# Substitutions in a minibinder against a DUF4019 domain-containing protein

The target is a DUF4019 domain-containing protein from an unclassified Pseudoalteromonas.

Target sequence: MKNTIPLLALSSLLLTACSPFNGSPEQVIDTFNSAAKAGDVKTAFSVVYDPKGRKTRKVANWSESKLQNAGKMLQKIHEQKTGNMTLNEKTCYLDAETIEAEGLPKEWGGACMYEYTLNDGSVKTIDFVYENDKWAMSFPF

Starting binder: MKKKKFTEEEKEKKIDEILDKIIEILQILLKKLEKANKASSSRKSRFLRSSDEAIRAFIAAFAAFEAIVKAIRSQ

In silico complex, binder last:
């Protein structure tokens, strides 16, 4: 009997086979923007580069009232800056030789610079770093 | 000797206006930090400095917002 999976459904499964929020620079920025739109401060900060975790743990331990107010702030920034941004260009360093040649830390398994045009027309480069088996980004505004 | 009282609508409008101001100030700060970071000779400094400084700036901006909201809502 037929047991075929439609090609489109299989492609969708492959797109989500890696970690859905930090398995690539694209997933990291999508996670941040989706979380910012929802006012989900904990999720948004979970993909920002903080290798010792000190600042993101501080935010994660905020009261519900604090998180709701910070969520309002983050939603406003999303509306004004990052919600409809357009990728212009990307540069990535993804192997140990290139990482060393660029003078970057050896513990970085990857480093990328993605240039965007933001909602307000300004141009911003967002940095991404692969460290500790995940991608994380610089603060995007 | 009557205290001025704000309606709930007036309070929420003030809060929204202040939030716009705080975000504007935050953006000015982040732009200045970005300029200073571009002057760095280290690529690691360029990759990392802006993120750490930006997180701290956001937390500071939020603390200011929270204090002002509490003051307005106590009116």
């Amino acid at each position: 009997m037929k047991n075929t999976i439609p090609l489109l459904a299989l492609s969708s499964l492959l797109l989500t086979a890696c970690s859905p929020f930090n398995g690539s620079p694209e997933q990291v920025i999508d996670t941040f923007n989706s979380a910012a739109k929802a006012g989900d401060v904990k999720t948004a900060f979970s993909v920002v580069y903080d290798p010792k975790g000190r600042k993101t743990r501080k935010v994660a331990n905020w009261s519900e009232s604090k998180l709701q107010n910070a969520g309002k702030m983050l939603q406003k920034i999303h509306e004004q800056k990052t919600g409809n941004m357009t990728l212009n260009e990307k540069t990535c360093y993804l192997d140990a030789e290139t990482i060393e040649a660029e003078g970057l830390p050896k513990e970085w398994g990857g480093a990328c610079m993605y240039e965007y045009t933001l909602n307000d027309g300004s141009v911003k480069t967002i940095d991404f770093v692969y460290e500790n088996d995940k991608w994380a980004m610089s603060f995007p505004f | 000797m009557k205290k001025k009282k704000f309606t709930e609508e007036e309070k929420e409008k003030k809060i929204d206006e202040i939030l716009d101001k705080i975000i504007e100030i935050l953006q000015i700060l982040l732009k200045k930090l970005e300029k200073a970071n571009k002057a760095s000779s280290s690529r690691k400094s360029r990759f990392l400095r802006s993120s750490d400084e930006a997180i701290r700036a956001f937390i500071a901006a939020f603390a200011a917002f929270e204090a002002i909201v509490k003051a307005i809502r106590s009116q």

All complexes here are computer models, and all binding outcomes are predictions drawn from them, not measurements.

## E12H/S51D/F65E

Q: Does E12H/S51D/F65E give the binder better predicted recognition of the target?

A: No, predicted recognition worsens, and the starting design remains the running best. On binder helix 2, D51 keeps serine's contact with target S138 and adds a hydrogen bond to the F139 backbone, while E65 settles against target N69 and M73. Position 12, on helix 1, makes no lasting contact either way. Placing new negative charges near hydrophobic side chains may be costly, but no substitution is isolated.

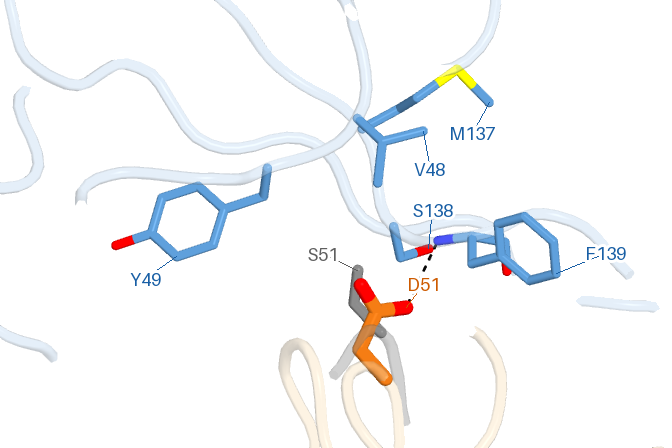
S51D near target Y49, S138 and F139, with the old side chain gray, the new one orange and target residues blue. In every panel, a dashed line is a polar contact in that particular model; only those that persist from model to model count as bonds in the text.

## K44G

Q: Is the K44G variant predicted to bind more tightly than the running best?

A: Yes, it is predicted to bind more tightly, and K44G is carried forward. The lysine on helix 2 only grazes target L104; glycine sits lightly against the target's E102, G103 and L104. Removing a long side chain may let the binder backbone approach this loop more comfortably.

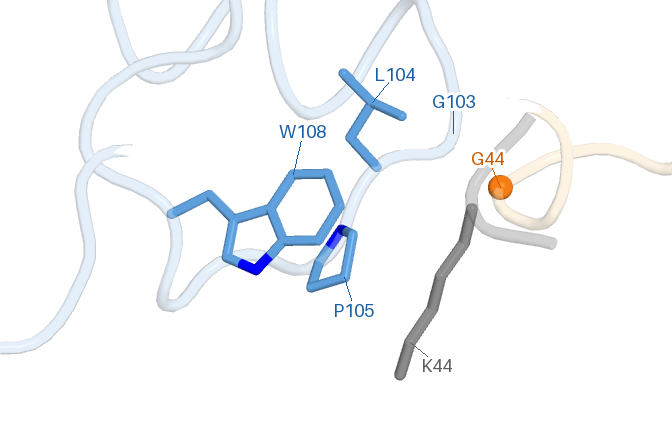
K44G beside target G103, L104, P105 and W108.

## A54F

Q: Is A54F expected to keep, gain or lose binding?

A: It is likely to lose binding, and is dropped. Both residues rest against target F139 from helix 2, so the ring finds no new partner. The contacts do not explain the loss, though the space may be too tight for phenylalanine.

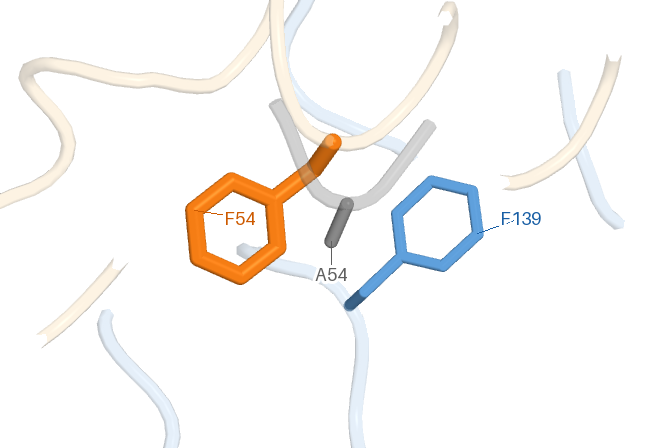
A54F next to target F139.

## A54S

Q: What verdict would you give A54S for binding the target?

A: Neutral; predicted binding is about flat, so alanine stays. Serine keeps the contact with target F139. Together with A54F, this suggests that small size matters more here than strict hydrophobicity.

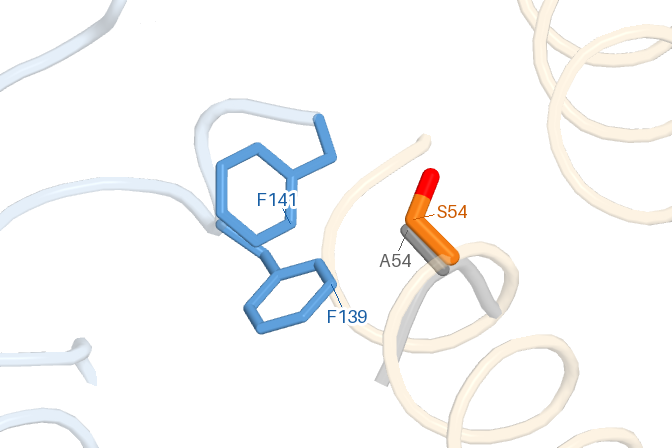
A54S with target F139 and F141.

## E24A/F47I/S51N

Q: If the running best acquires E24A/F47I/S51N, which way would binding move?

A: Upward, the model predicts, and all three are adopted. Binder S51 hydrogen-bonds to the backbone of target F139; the longer, uncharged asparagine also reaches the backbone of Y49. On the same helix, I47 retains target W108 and D127 but gives up phenylalanine's wider reach, including Y93, L104 and M113. Position 24, on helix 1, stays out of contact. The asparagine bridge is a plausible source of the gain, though untested alone.

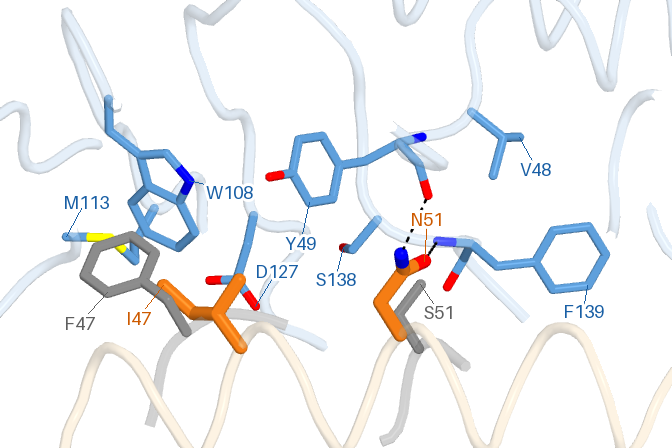
F47I and S51N among target Y49, W108, D127, S138 and F139.

## A63D

Q: Does A63D improve predicted recognition of the target?

A: No; predicted recognition is much the same, and it is not kept. Aspartate gives this previously unengaged helix 2 position a salt bridge to target K66. However, binder D16 loses its bridge to target K76, and binder F58 leaves target F45 and M73, which may cancel any benefit.

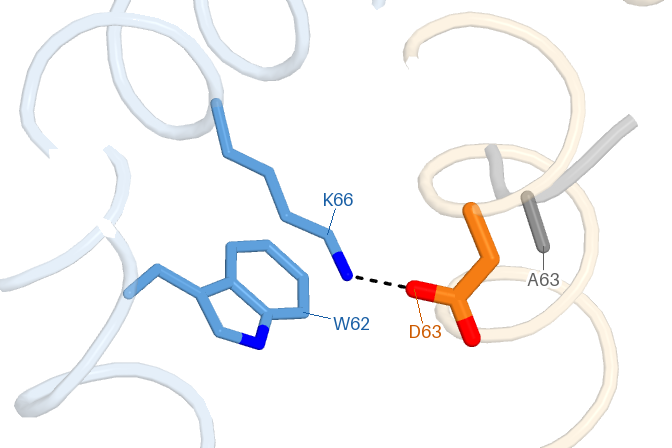
A63D near target W62 and K66.

## E12L/A54F/F62W

Q: Is the E12L/A54F/F62W variant predicted to bind more tightly than the running best?

A: No; predicted binding is far weaker, and the variant is discarded. On helix 2, tryptophan at binder position 62 reaches target V41 and F45 but gives up K66 and N69, and binder E66 loses its salt bridge to target K66. L12 loses a faint contact with target K72. A54F is already unfavourable alone, and a second larger ring may add to the crowding.

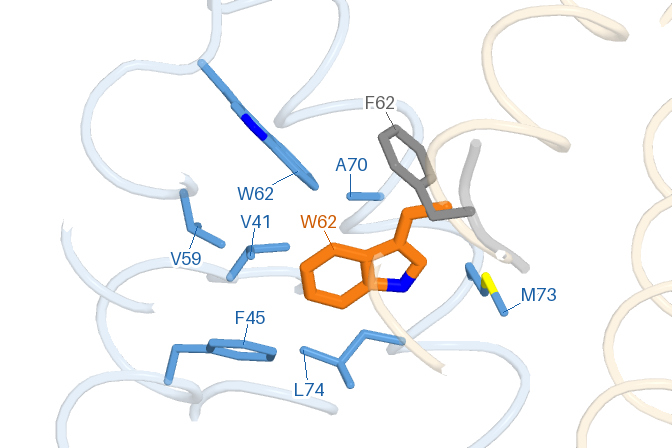
Binder F62W among target V41, F45, W62, A70 and M73.

## L19N/A39N/F62A

Q: Is L19N/A39N/F62A expected to keep, gain or lose binding?

A: It is likely to gain binding, and becomes the running best. On helix 1, N19 keeps leucine's contacts with target M73 and K76 and hydrogen-bonds to the K72 backbone. Binder A62 touches only target W62, shedding K66, N69, A70 and M73, while binder I23 gains target M73 and F141. Loop position 39 makes no stable contact. Less bulk at 62 may let the helices seat better, but the credit cannot be divided.

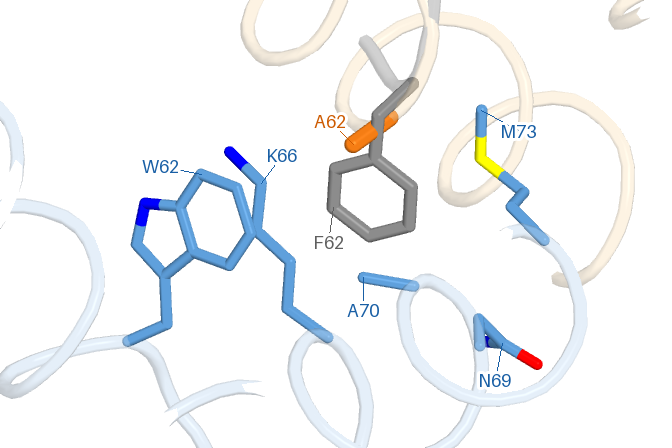
Binder F62A facing target W62, K66, N69, A70 and M73.

## I23V/N37Y/E66T

Q: What verdict would you give I23V/N37Y/E66T?

A: Neutral; predicted binding hardly moves, and none is retained. On helix 1, the shorter V23 holds target M73, K76 and I77 but loses F141, and position 37 remains unengaged. On helix 2, T66 keeps the hydrogen bond to target N69 while releasing S65 and K66. The lost contacts appear dispensable in this combination.

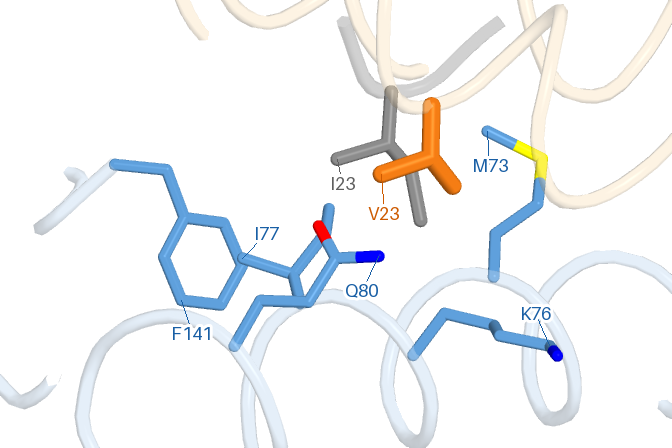
I23V near target M73, K76, I77 and F141.

## D16K/I47A/D52A

Q: If the running best acquires D16K/I47A/D52A, which way would binding move?

A: Sharply downward in the prediction, so it is rejected. The variant has no reliable modelled placement, leaving only the old contacts to interpret. Binder D16 (helix 1) and D52 (helix 2) pair with target K76 and K55, and binder I47 lies against target W108 and D127. Reversing one charge, removing another and trimming a hydrophobic contact could each contribute.

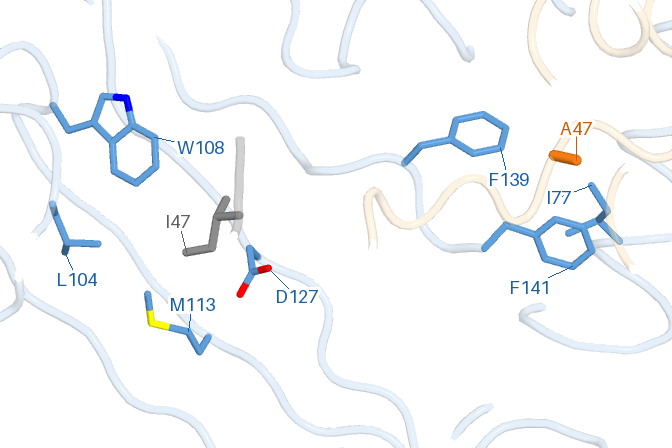
I47A, laid onto the earlier design's pose, near target L104, W108, M113 and D127.

## E12Y/L26V/V69A

Q: Does E12Y/L26V/V69A improve predicted recognition of the target?

A: No; predicted recognition is essentially unaffected, and the running best stands. Y12 forfeits glutamate's salt bridge to target K72, and binder A69, late in helix 2, no longer touches target N69. V26, on helix 1, still meets target F141. The two lost contacts seem peripheral.

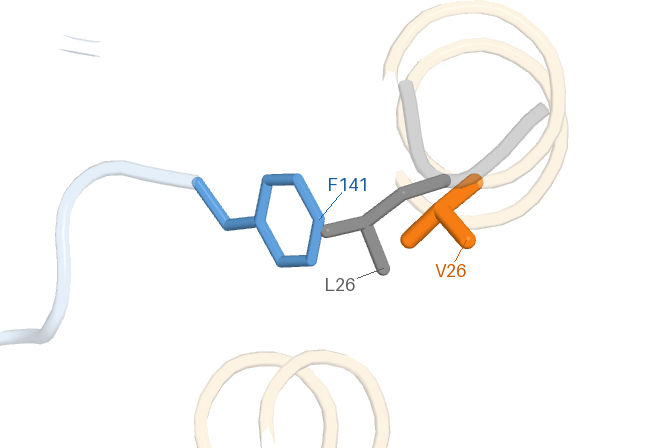
L26V beside target F141.

## L48I

Q: Is the L48I variant predicted to bind more tightly than the running best?

A: No, predicted binding is essentially unchanged, so leucine stays. Leucine on helix 2 touches target Y49 and W108, whereas its isomer reaches only W108. The exact branching appears to matter little.

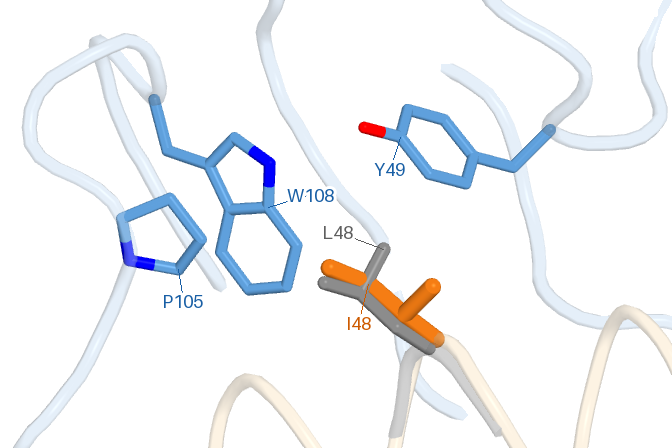
Binder L48I near target Y49, P105 and W108.

## I22H/R43K/A61G

Q: Is I22H/R43K/A61G expected to keep, gain or lose binding?

A: It is likely to keep it, and is not adopted. On helix 2, K43 preserves arginine's salt bridge to target E102 and its contacts with L104 and M113, adding Y93. Either long, positive side chain seems to suit this site. H22, on helix 1, meets target M73 more fully than isoleucine does, while position 61 only brushes it before and after.

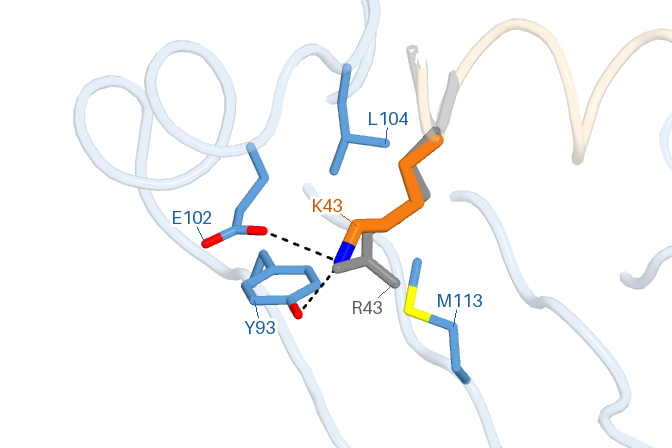
R43K among target Y93, E102, L104 and M113.

## D16Y/D52G/I55D

Q: What verdict would you give D16Y/D52G/I55D?

A: Unfavourable; predicted binding goes down, and the variant is dropped. Y16 trades a salt bridge to target K76 for a hydrogen bond and packing, and G52 loses the bridge to target K55. Binder D55, on helix 2, loses isoleucine's contact with target V48 and puts a charge against F139. Binder R43 and G44 also lose their polar links to target E102 and G103. Weaker charge pairing and poorer hydrophobic packing are both plausible causes.

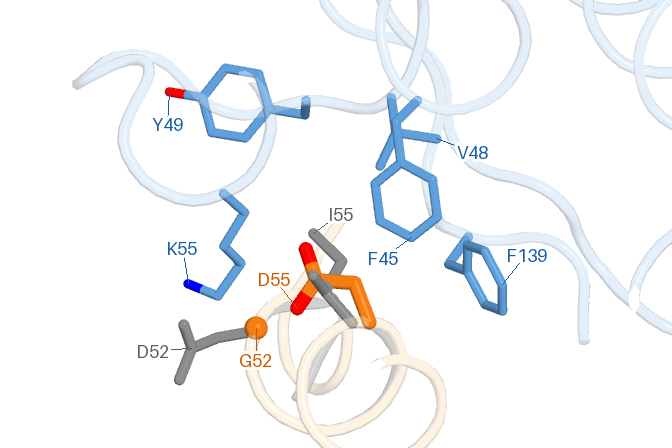
Binder I55D and D52G near target V48, K55 and F139.

## N19E/G44T/A62R

Q: If the running best acquires N19E/G44T/A62R, which way would binding move?

A: Steeply downward, the model predicts, with no dependable placement, so it is set aside. In the running best, binder N19 bonds to the backbone of target K72, binder G44 makes a backbone hydrogen bond with target G103, and binder A62 touches target W62. Threonine may obstruct the close approach to the loop, and arginine may crowd a largely hydrophobic site, but neither is tested alone.

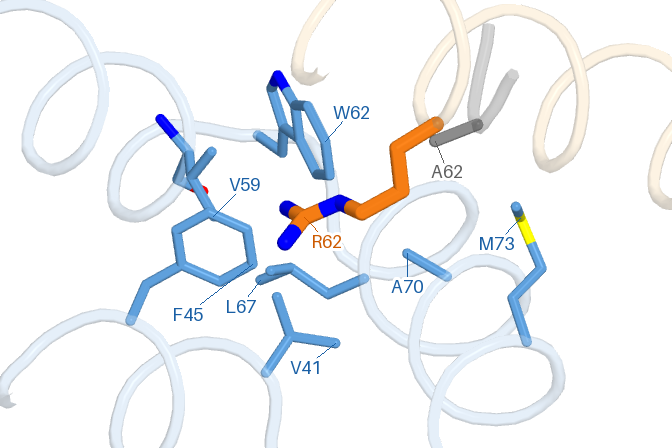
A62R, laid onto the earlier design's pose, near target F45, W62, A70 and M73.

## Q27L

Q: Does Q27L improve predicted recognition of the target?

A: No; predicted recognition is about level, and glutamine stays. Glutamine on helix 1 skims target K81 and F141; leucine also skims I77 and Q80 but packs firmly on none. Meanwhile, binder I23 and L26 lose target F141, so the extra hydrophobicity seems to bring no net packing.

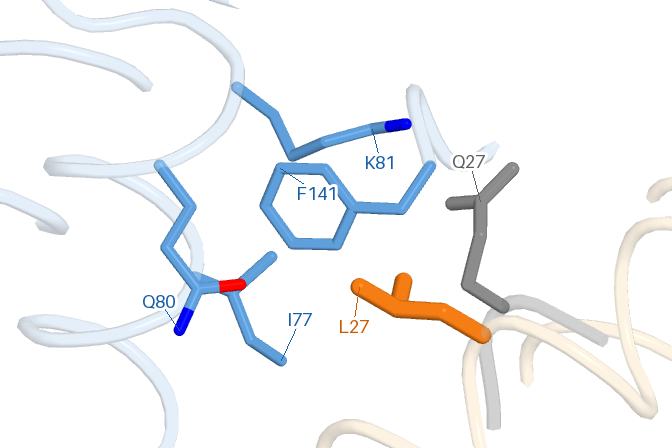
Q27L near target I77, Q80, K81 and F141.

## S42E

Q: Is the S42E variant predicted to bind more tightly than the running best?

A: No, predicted binding is much the same, and serine is retained. Serine in the binder's loop rests on target G103. Glutamate makes only glancing contact there and finds no positive partner, which suggests that this side chain contributes little.

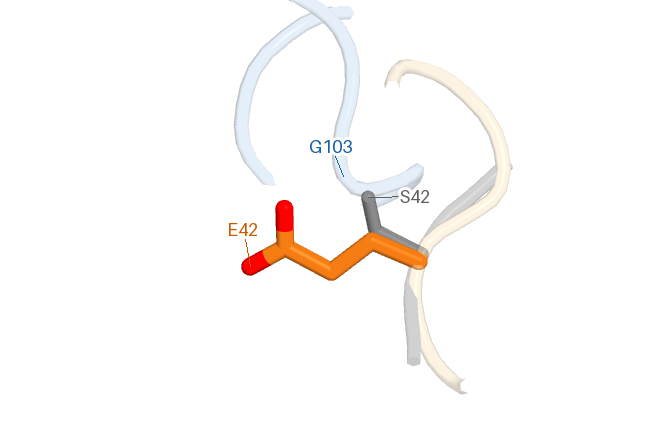
S42E beside target G103.

## N19L/L48E/E66T

Q: Is N19L/L48E/E66T expected to keep, gain or lose binding?

A: It is likely to keep it, leaving the running best unchanged. L19 touches target K72, M73 and K76 without the backbone hydrogen bond, so asparagine seems inessential. Binder E48 keeps target W108 but loses Y49, and T66 again bonds to target N69. Binder E12 and D16 also lose their salt bridges to target K72 and K76, suggesting that these pairs can be spared here.

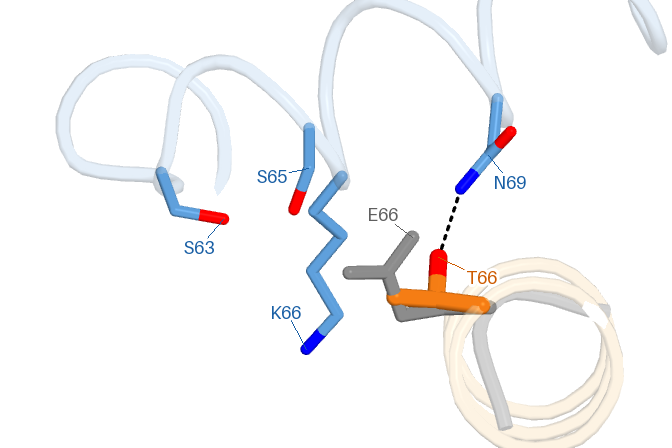
Binder E66T near target S65, K66 and N69.

## What the predictions favour

The overall best design carries L19N/E24A/A39N/K44G/F47I/S51N/F62A. It is predicted to bind far better than the starting design, with a confidently modelled interface.

Final binder: MKKKKFTEEEKEKKIDEINDKIIAILQILLKKLEKANKNSSSRGSRILRSNDEAIRAFIAAAAAFEAIVKAIRSQ

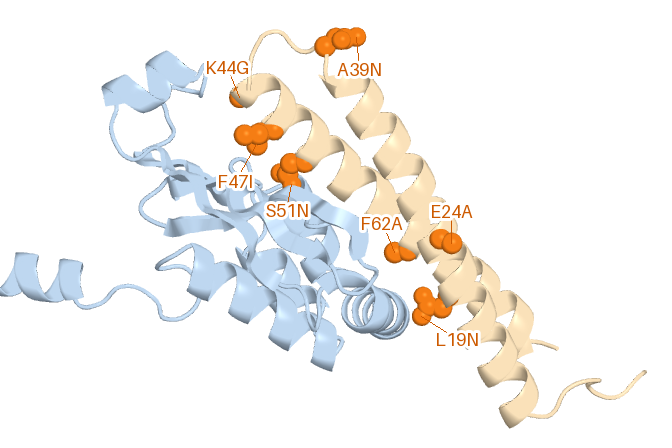
The whole final complex, with the target pale blue, the binder pale orange and side chains that differ from the start as orange spheres.

The predictions favour a hydrophobic core. On helix 2, binder F58 lies against target F45, A70, M73, L74, I77 and F139, although it is never substituted. Binder I55 and I59 cover target V48, F139, V59 and W62, and binder I47 and L48 meet target W108. Helix 1 adds I23, L26 and L30 around target F141.

They also favour small residues in certain places: glycine at binder 44 beside target G103, and alanine or serine at binder 54 against target F139. Less certainly, since the evidence comes from combined substitutions, they favour alanine at binder 62 and asparagine at binder 51, which bridges the backbones of target Y49 and F139.

Around this core, the best model pairs opposite charges: binder D16 and D20 with target K76, binder D52 with target K55, binder E34 with target K124, and binder R43, for which lysine also serves, with target E102. Binder positions 12, 27, 42, 48, 63 and 66 appear tolerant of the changes tried.

The predictions argue against a large ring at binder 54. More tentatively, they disfavour bulk at 44 or 62, aspartate at 51 or 55, and giving up the acids at 16 and 52 together.